A binder for this site on Stage 0 sporulation protein M, from Bacillaceae, faces two kinds of chemistry at once. An N-terminal helix and nearby loops present aromatic and aliphatic side chains, while the adjoining strands are rich in carboxylates, which are costly to remove from water without polar partners.

The target sequence is: MWKEFFSSIGIDSVKVDTILEKQTAAPGETVKGRILLEGGQADEPIEKIQVLLYLQYEEVQEYSDFSWHDKHIEEVNIELNRNIKSGEKETIPFSIKLPENSPKTNDKHKWYIRTKVFVDQAVDPEDEDQIIVQ

The starting design is an 81-residue, four-helix minibinder: SPYLARLAFLRTFSPEELREMVEEANEEIDARARAAGGGGSKEMRTILRRRDRLRREFEETSADDKEARAKIILAMMASLQ

A model of the two together, with the target as the first chain:
């Protein structure tokens, strides 16, 4: 049913890839990386890029055995307000600090960095990487 | 743009219809994961985490905020490309 409604939807936007300098970090460490943007089939205005450091953790609830939560830890916003030309590649460095009291990665604590590119006329492109806090 | 036209069209649906569309998109993403053999690939795991997040965001978004809910549906549909 809804597949016919969306069968002709063109989702052509900037591609994003987040590259961390390393996949591990200690509590209190500044995590560094870069964001690779690649223009799509048309020139596309980009409002901003959001880099979010978040912790996914398991918590036992009173009436359920388990539930997973995402806790937003740190956020870096990079204002662009400019076009990326079709096929153009651009690299943007970023840094985001891991708090001193960060729990280490384990079966119940998983750390991620999510990059979201805010565009006006398409679904916002995203990329996500796990980082190991040890 | 086709995105903006789809967004505007989705805002004409009832809250119940939007919820049904989210569940249909969720079922389609599950079907794709099964067809890929459960996929231990990084790409499939990322798609499934994004789907889980979008479903939570949908439930957390007011039923009266149809634009926000429509954007979530379109984000889920993008995962099906």
């Amino acid at each position: 049913m809804w597949k016919e409604f969306f069968s002709s939807i063109g989702i052509d936007s900037v591609k994003v890839d987040t590259i961390l300098e390393k996949q591990t970090a200690a509590p209190g460490e500044t995590v560094k990386g870069r964001i690779l943007l690649e223009g799509g089939q048309a020139d596309e205005p980009i409002e901003k890029i959001q880099v979010l450091l978040y912790l996914q953790y398991e918590e036992v609830q009173e009436y359920s055995d388990f539930s997973w939560h995402d806790k937003h830890i740190e956020e870096v916003n990079i204002e662009l307000n400019r076009n990326i030309k079709s096929g153009e590649k651009e690299t943007i460095p970023f840094s985001i600090k891991l708090p001193e009291n960060s729990p280490k990665t384990n079966d119940k604590h998983k750390w991620y960095i999510r990059t979201k590119v805010f565009v006006d006329q398409a679904v916002d492109p995203e990329d996500e990487d796990q980082i190991i806090v040890q | 743009s086709p995105y903006l036209a789809r967004l505007a069209f989705l805002r004409t649906f009832s809250p119940e219809e939007l919820r049904e569309m989210v569940e249909e998109a969720n079922e389609e993403i599950d079907a794709r994961a099964r067809a890929a053999g459960g996929g231990g690939s990084k790409e499939m795991r990322t798609i499934l985490r994004r789907r889980d997040r979008l479903r939570r965001e949908f439930e957390e978004t007011s039923a009266d905020d149809k634009e926000a809910r429509a954007k979530i549906i379109l984000a889920m549909m993008a995962s099906l490309q």

Binder helices 1, 2 and 4 meet the largely nonpolar region, and helix 3 faces the acidic strands. All structures and binding outcomes described here come from a predictive model, not from measurement. Each round modifies the parent, the best design up to that point, and is compared with it.

## Round 1: Y3G

Binder Tyr3, in helix 1, rests against target loop residues Gln121, Ala122 and Val123. Y3G removes its side chain, and the variant underperforms in silico and is discarded. Glycine only grazes the target's Ala122. The lost ring surface is the likely cause, though glycine may also loosen the helix.

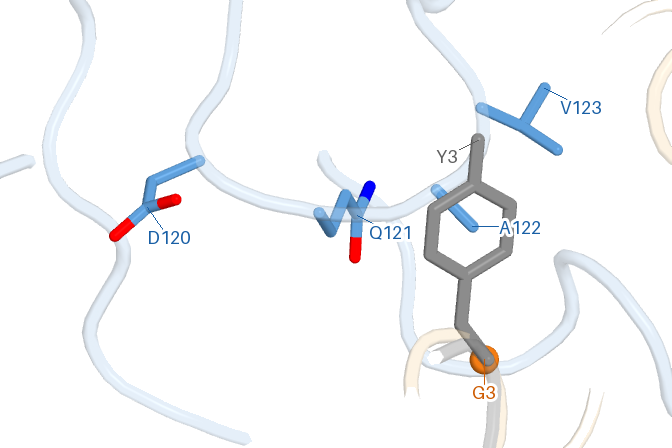
Y3G is shown with the old side chain in gray, the new residue in orange, and target Asp120, Gln121, Ala122 and Val123 in blue. Only one of the repeated predictions is pictured each time, with dashes for its possible hydrogen bonds; some don't hold up in repeat predictions, and the text doesn't count them.

## Round 2: A25M

A25M lengthens a helix 2 alanine that scarcely reaches target Trp2. The substitution is predicted to be tolerated without benefit, so the parent stays. Methionine lies against the indole, but binder Arg6 no longer rests on target Phe5, and binder Lys42 loses its salt bridge to target Asp129. Gains and losses may cancel.

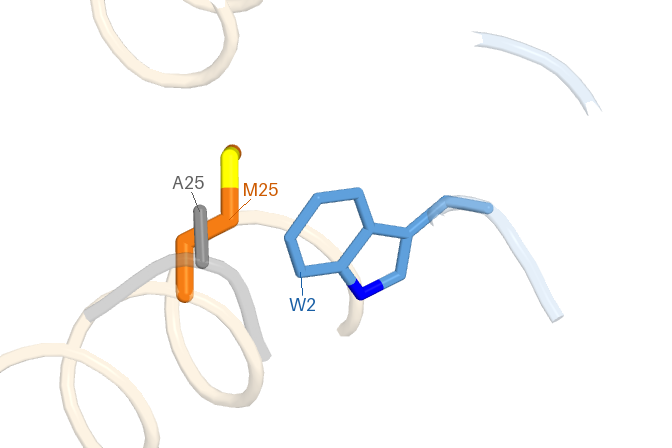
A25M is shown beside target Trp2.

## Round 3: R50S

In helix 3, binder Arg50 forms a salt bridge with target Glu126. R50S is computed to be unfavorable and is dropped. Serine hardly reaches the glutamate, and a new hydrogen bond from binder Arg49 to target Tyr54 apparently cannot replace the long, charged side chain.

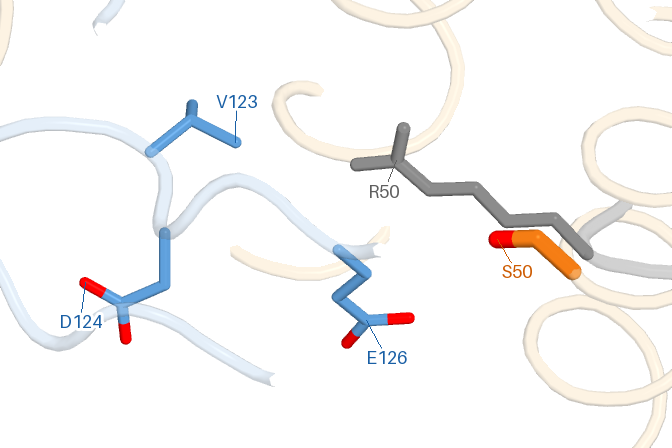
R50S is shown with target Val123, Asp124 and Glu126.

## Round 4: T46N

Binder Thr46, also in helix 3, makes only glancing contact with target Glu128. T46N outperforms the parent in silico and takes its place. Asparagine settles against that glutamate and hydrogen-bonds to its backbone, probably because its amide extends farther from the helix than the threonine hydroxyl does.

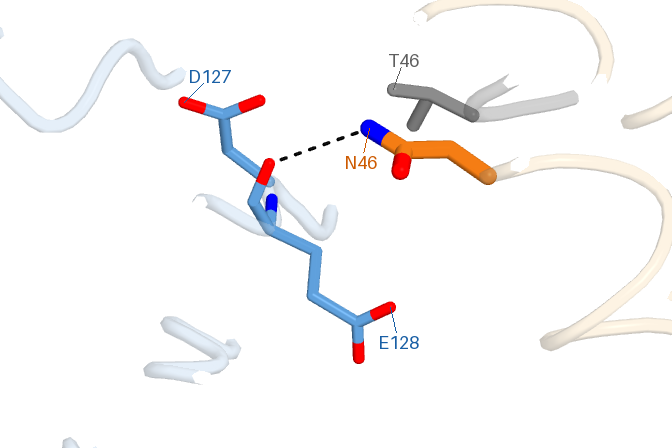
T46N appears next to target Asp127 and Glu128.

## Round 5: K42R/N46K/L74I

This round alters binder Lys42, paired with target Asp129; binder Asn46, bonded to the target's Glu128 backbone; and helix 4 Leu74, which lies against target Phe6. K42R/N46K/L74I is predicted to be damaging and is not kept.

The new Lys46 retains the backbone bond and forms salt bridges with target Asp127 and Asp129. However, binder Arg42 has no stable partner, and binder Ile74 only brushes target Phe6 and Val123. Poorer nonpolar fit may outweigh the added charge pairing, but the individual effects cannot be separated.

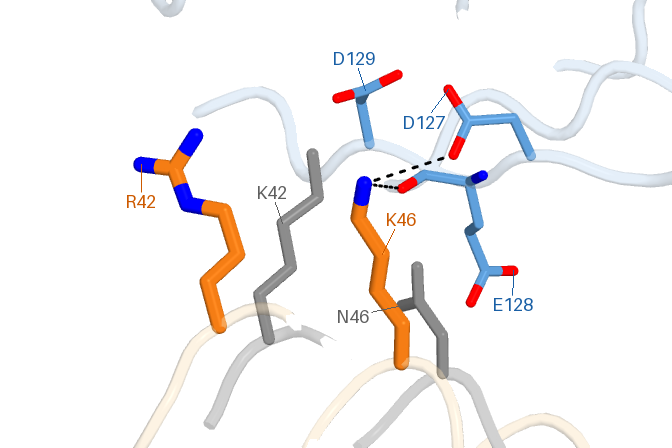
N46K and K42R are shown with target Asp127, Glu128 and Asp129.

## Round 6: R53F

Binder Arg53, in helix 3, pairs with target Glu126 while lying against the like-charged target Arg114. R53F puts a neutral ring there. It is computed to be strongly unfavorable, and the parent stands. The complex cannot be modelled with confidence, so no new contacts can be assigned. Plausibly the salt bridge is worth more than relief from repulsion, or the ring fits this polar surface poorly.

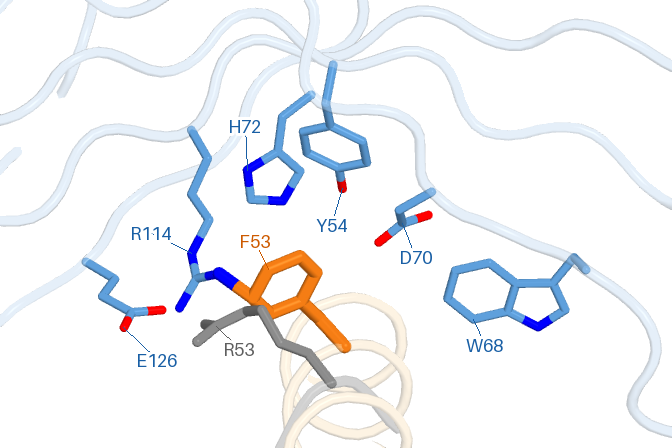
R53F is shown among target Tyr54, Trp68, Asp70, His72, Arg114 and Glu126.

## Round 7: A78S

A78S adds a hydroxyl to a helix 4 alanine in contact with target Val123. The computed effect is neutral, and alanine is retained. Serine keeps the valine contact, presumably because it is similarly small, although binder Arg6 loses a hydrogen bond to the backbone of target Ser7.

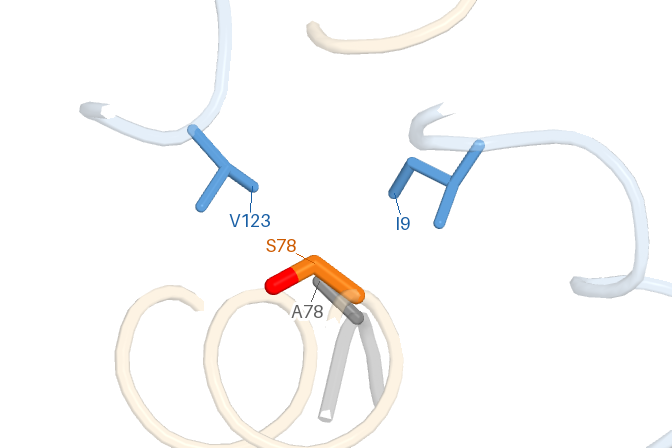
A78S appears with target Ile9 and Val123.

## Round 8: K42A

K42A truncates the helix 3 lysine that pairs with target Asp129. The variant performs much like the parent in silico and is not adopted. Alanine makes no lasting target contact, which suggests that this salt bridge contributes little, as is common for ion pairs exposed to water.

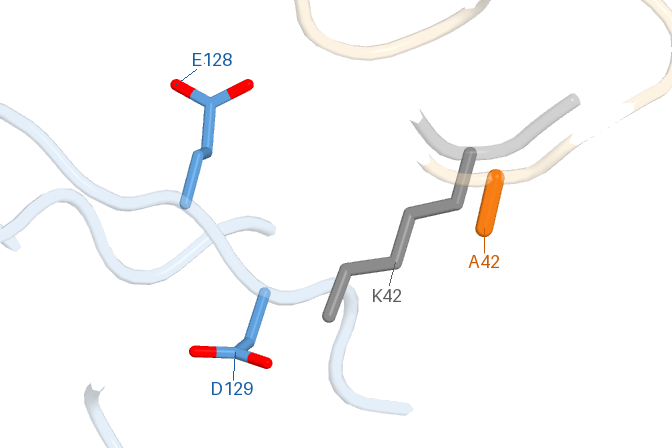
K42A is shown near target Glu128 and Asp129.

## Round 9: P15A/R55V/Q81N

Binder Pro15 in helix 2 and Arg55 in helix 3 have no persistent target contacts. The binder's terminal Gln81 lies along target Ser7, Ser8 and Ile9, hydrogen-bonding to the Ser8 backbone. P15A/R55V/Q81N is predicted to be advantageous, and all three substitutions are carried forward.

Binder Asn81 bonds to the backbone of target Phe6 and Ile9 and still touches Ser7, while binder Arg6 trades its bond to the target's Ser7 backbone for one to Ser8. The shorter amide may suit this stretch of backbone. Binder Ala15 and Val55 still lack stable contacts but could influence the fold, so no single substitution can take the credit.

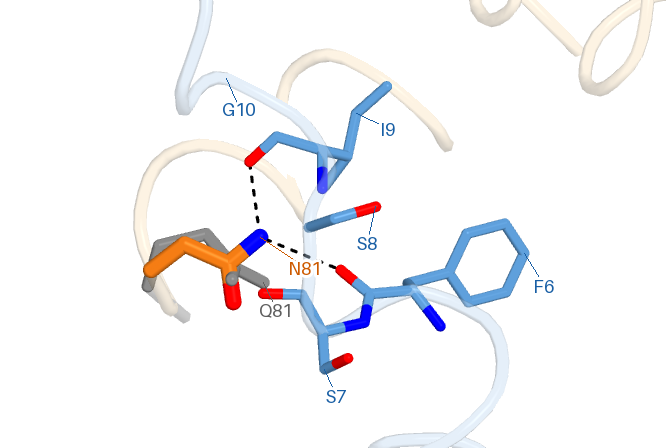
Q81N is shown along target Phe6, Ser7, Ser8, Ile9 and Gly10.

## Round 10: R6D

In helix 1, binder Arg6 touches target Phe6 and hydrogen-bonds to target Ser8 and the Phe5 backbone. R6D reverses its charge. This is predicted to be tolerated, with no gain to displace the parent. Aspartate merely skims target Ile9, which binder Met77 now contacts, and binder Asn81 loses its backbone bond to target Phe6 and its packing with Ser7. The contacts do not explain why these losses cost so little.

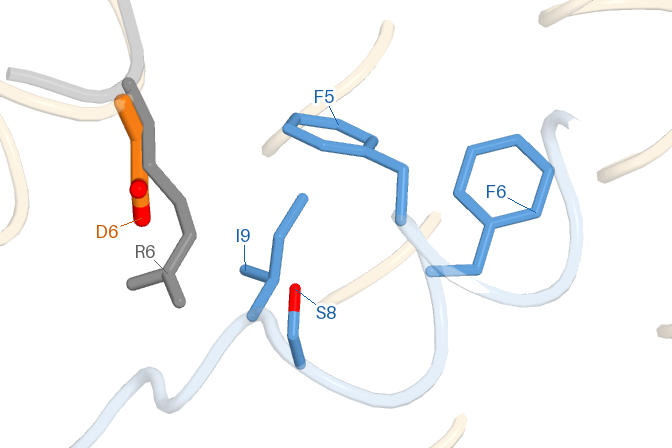
R6D appears with target Phe5, Phe6, Ser8 and Ile9.

## Round 11: Y3G/F9Y/K42R

In the parent, Tyr3 covers the target loop from Gln121 to Val123, Phe9 of helix 1 meets target Phe5, and Lys42 pairs with target Asp129. Y3G/F9Y/K42R underperforms severely in silico and is rejected.

Binder Tyr9 and Arg42 preserve their predecessors' contacts, whereas Gly3 nearly loses the loop. Contacts shift along helix 1, and binder Asn46 loses a hydrogen bond to target Asp127. Y3G probably contributes, given round 1, but the larger penalty belongs to the combination.

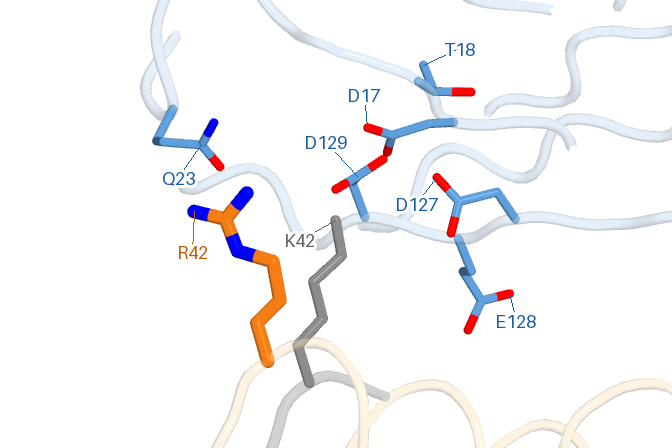
K42R is shown with nearby target residues, including Asp17, Asp127, Glu128 and Asp129.

## Round 12: A78S

A78S is now applied to the parent from round 9, where Ala78 still meets target Val123. Again the prediction is essentially unchanged, and the substitution is left out. Serine holds the valine contact, consistent with either small residue fitting. Farther away, binder Asn46 loses its bond to target Asp127, and binder Arg49 its packing against target Glu128.

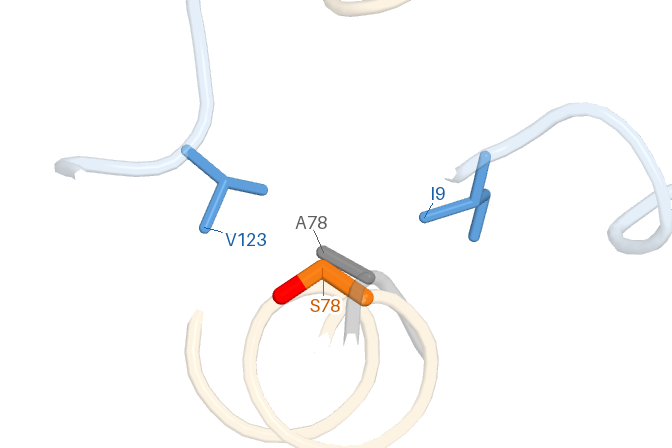
A78S is shown beside target Ile9 and Val123.

## Round 13: A25W/K42H/R53N

Binder Ala25 now sits against target Trp2, binder Lys42 pairs with target Asp129, and binder Arg53 engages target Glu126 and Arg114. A25W/K42H/R53N is predicted to be highly damaging and is discarded.

Neither the tryptophan nor the histidine finds a stable partner, and the asparagine only skirts target Tyr54, Asp70, Arg114 and Glu128. Binder Asn46 also loses its hold on target Asp127 and Glu128. Together with round 6, this points to the loss of binder Arg53, although the other substitutions may add to the harm.

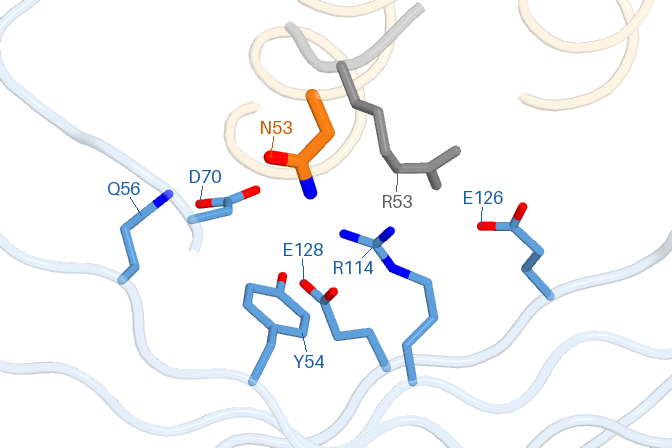
R53N is shown among target Tyr54, Gln56, Asp70, Arg114, Glu126 and Glu128.

## Round 14: A25L

A25L enlarges the helix 2 alanine next to target Trp2. It is computed to be neutral, leaving the parent in place. Leucine touches the same indole, while binder Met21 loses target Phe6 and binder Arg53 approaches the like-charged target Lys116. As with methionine, added bulk seems to offer no net benefit here.

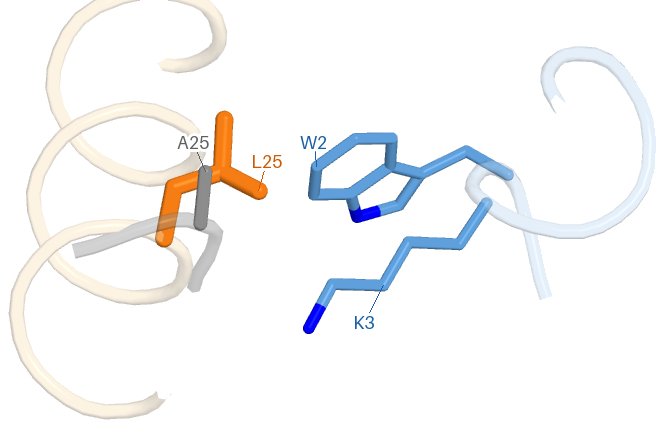
A25L appears next to target Trp2 and Lys3.

## Round 15: F9W

Binder Phe9 lies against target Phe5, and F9W offers that partner a larger ring system. The change is predicted to be tolerated but no better, so phenylalanine stays. Tryptophan keeps the same partner, with the shifts at binder Met21 and Arg53 seen in round 14. A phenyl ring probably supplies enough surface already.

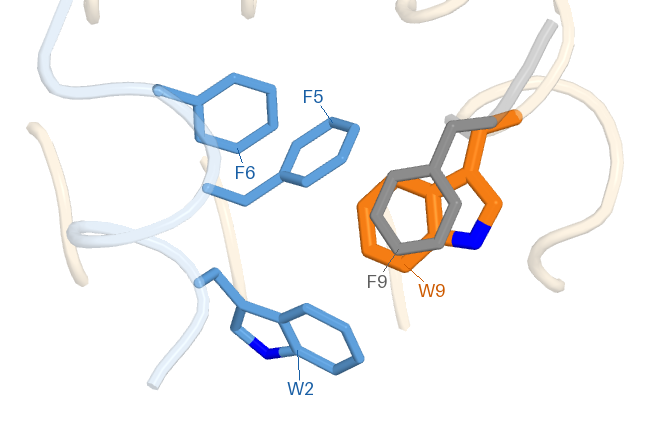
F9W is shown with target Trp2, Phe5 and Phe6.

## Round 16: E28D

Binder Glu28, in helix 2, pairs with target Lys3 in the starting design but has no stable partner in the current parent. E28D shortens it by one methylene. The substitution is computed to be favorable and enters the parent.

Aspartate forms a salt bridge with target Lys3, as does binder Glu24, and binder Met77 also meets the lysine, while binder Met21 loses target Phe6. The shorter, less flexible acid may hold the lysine where neighboring residues can share it.

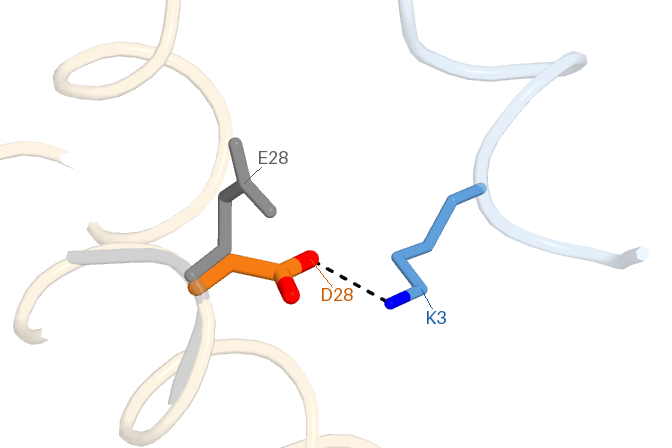
E28D is shown beside target Lys3.

## Round 17: L10R

Binder Leu10, in helix 1, sits against the ring of target Phe6. L10R introduces a charge there, and the variant underperforms by a wide margin in silico and is not kept. Arginine finds no lasting partner. Binder Ser1 and Tyr3 lose contacts with the target loop around Gln121, while binder Pro2 and Arg6 move against target Ala122. The cost of burying a charge probably displaces helix 1.

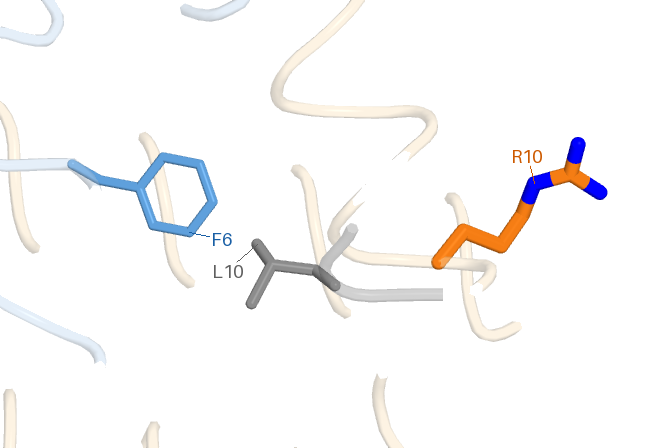
L10R is shown next to target Phe6.

## The resulting design and the target's preferences

The best design is that of round 16, which carries P15A/E28D/T46N/R55V/Q81N. It far outperforms the starting design in silico, and its interface is predicted with confidence.

Its sequence is: SPYLARLAFLRTFSAEELREMVEEANEDIDARARAAGGGGSKEMRNILRRRDRLVREFEETSADDKEARAKIILAMMASLN

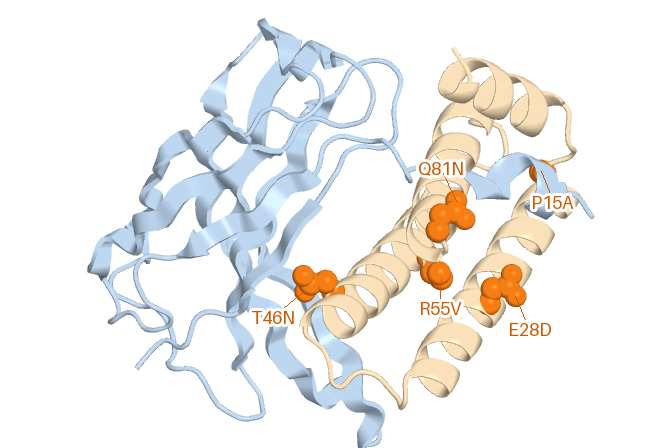
The whole final complex is shown with the target in pale blue, the binder in pale orange, and side chains that differ from the start as orange spheres.

On the nonpolar side, the predictions favor a substantial side chain such as tyrosine at binder position 3, covering target Gln121 to Val123, and a hydrophobic one such as leucine at position 10, against target Phe6. Binder Leu74 meets the same ring, though it is tested only in combination. At the edges, they favor aspartate at binder position 28 for target Lys3 and, less certainly, asparagine at position 81 for the target backbone.

Enlarging binder position 9 or 25 brings no computed gain, and single substitutions at 6, 42 and 78 are tolerated, so a visible contact is not necessarily an important one.

Along the acidic strands, the predictions favor arginines at binder positions 50 and 53, both reaching target Glu126, and asparagine at position 46, bonding to the target's Glu128 backbone. The changes they argue against are replacing those arginines with short or uncharged residues, stripping the side chain from binder position 3, and putting arginine in place of binder Leu10.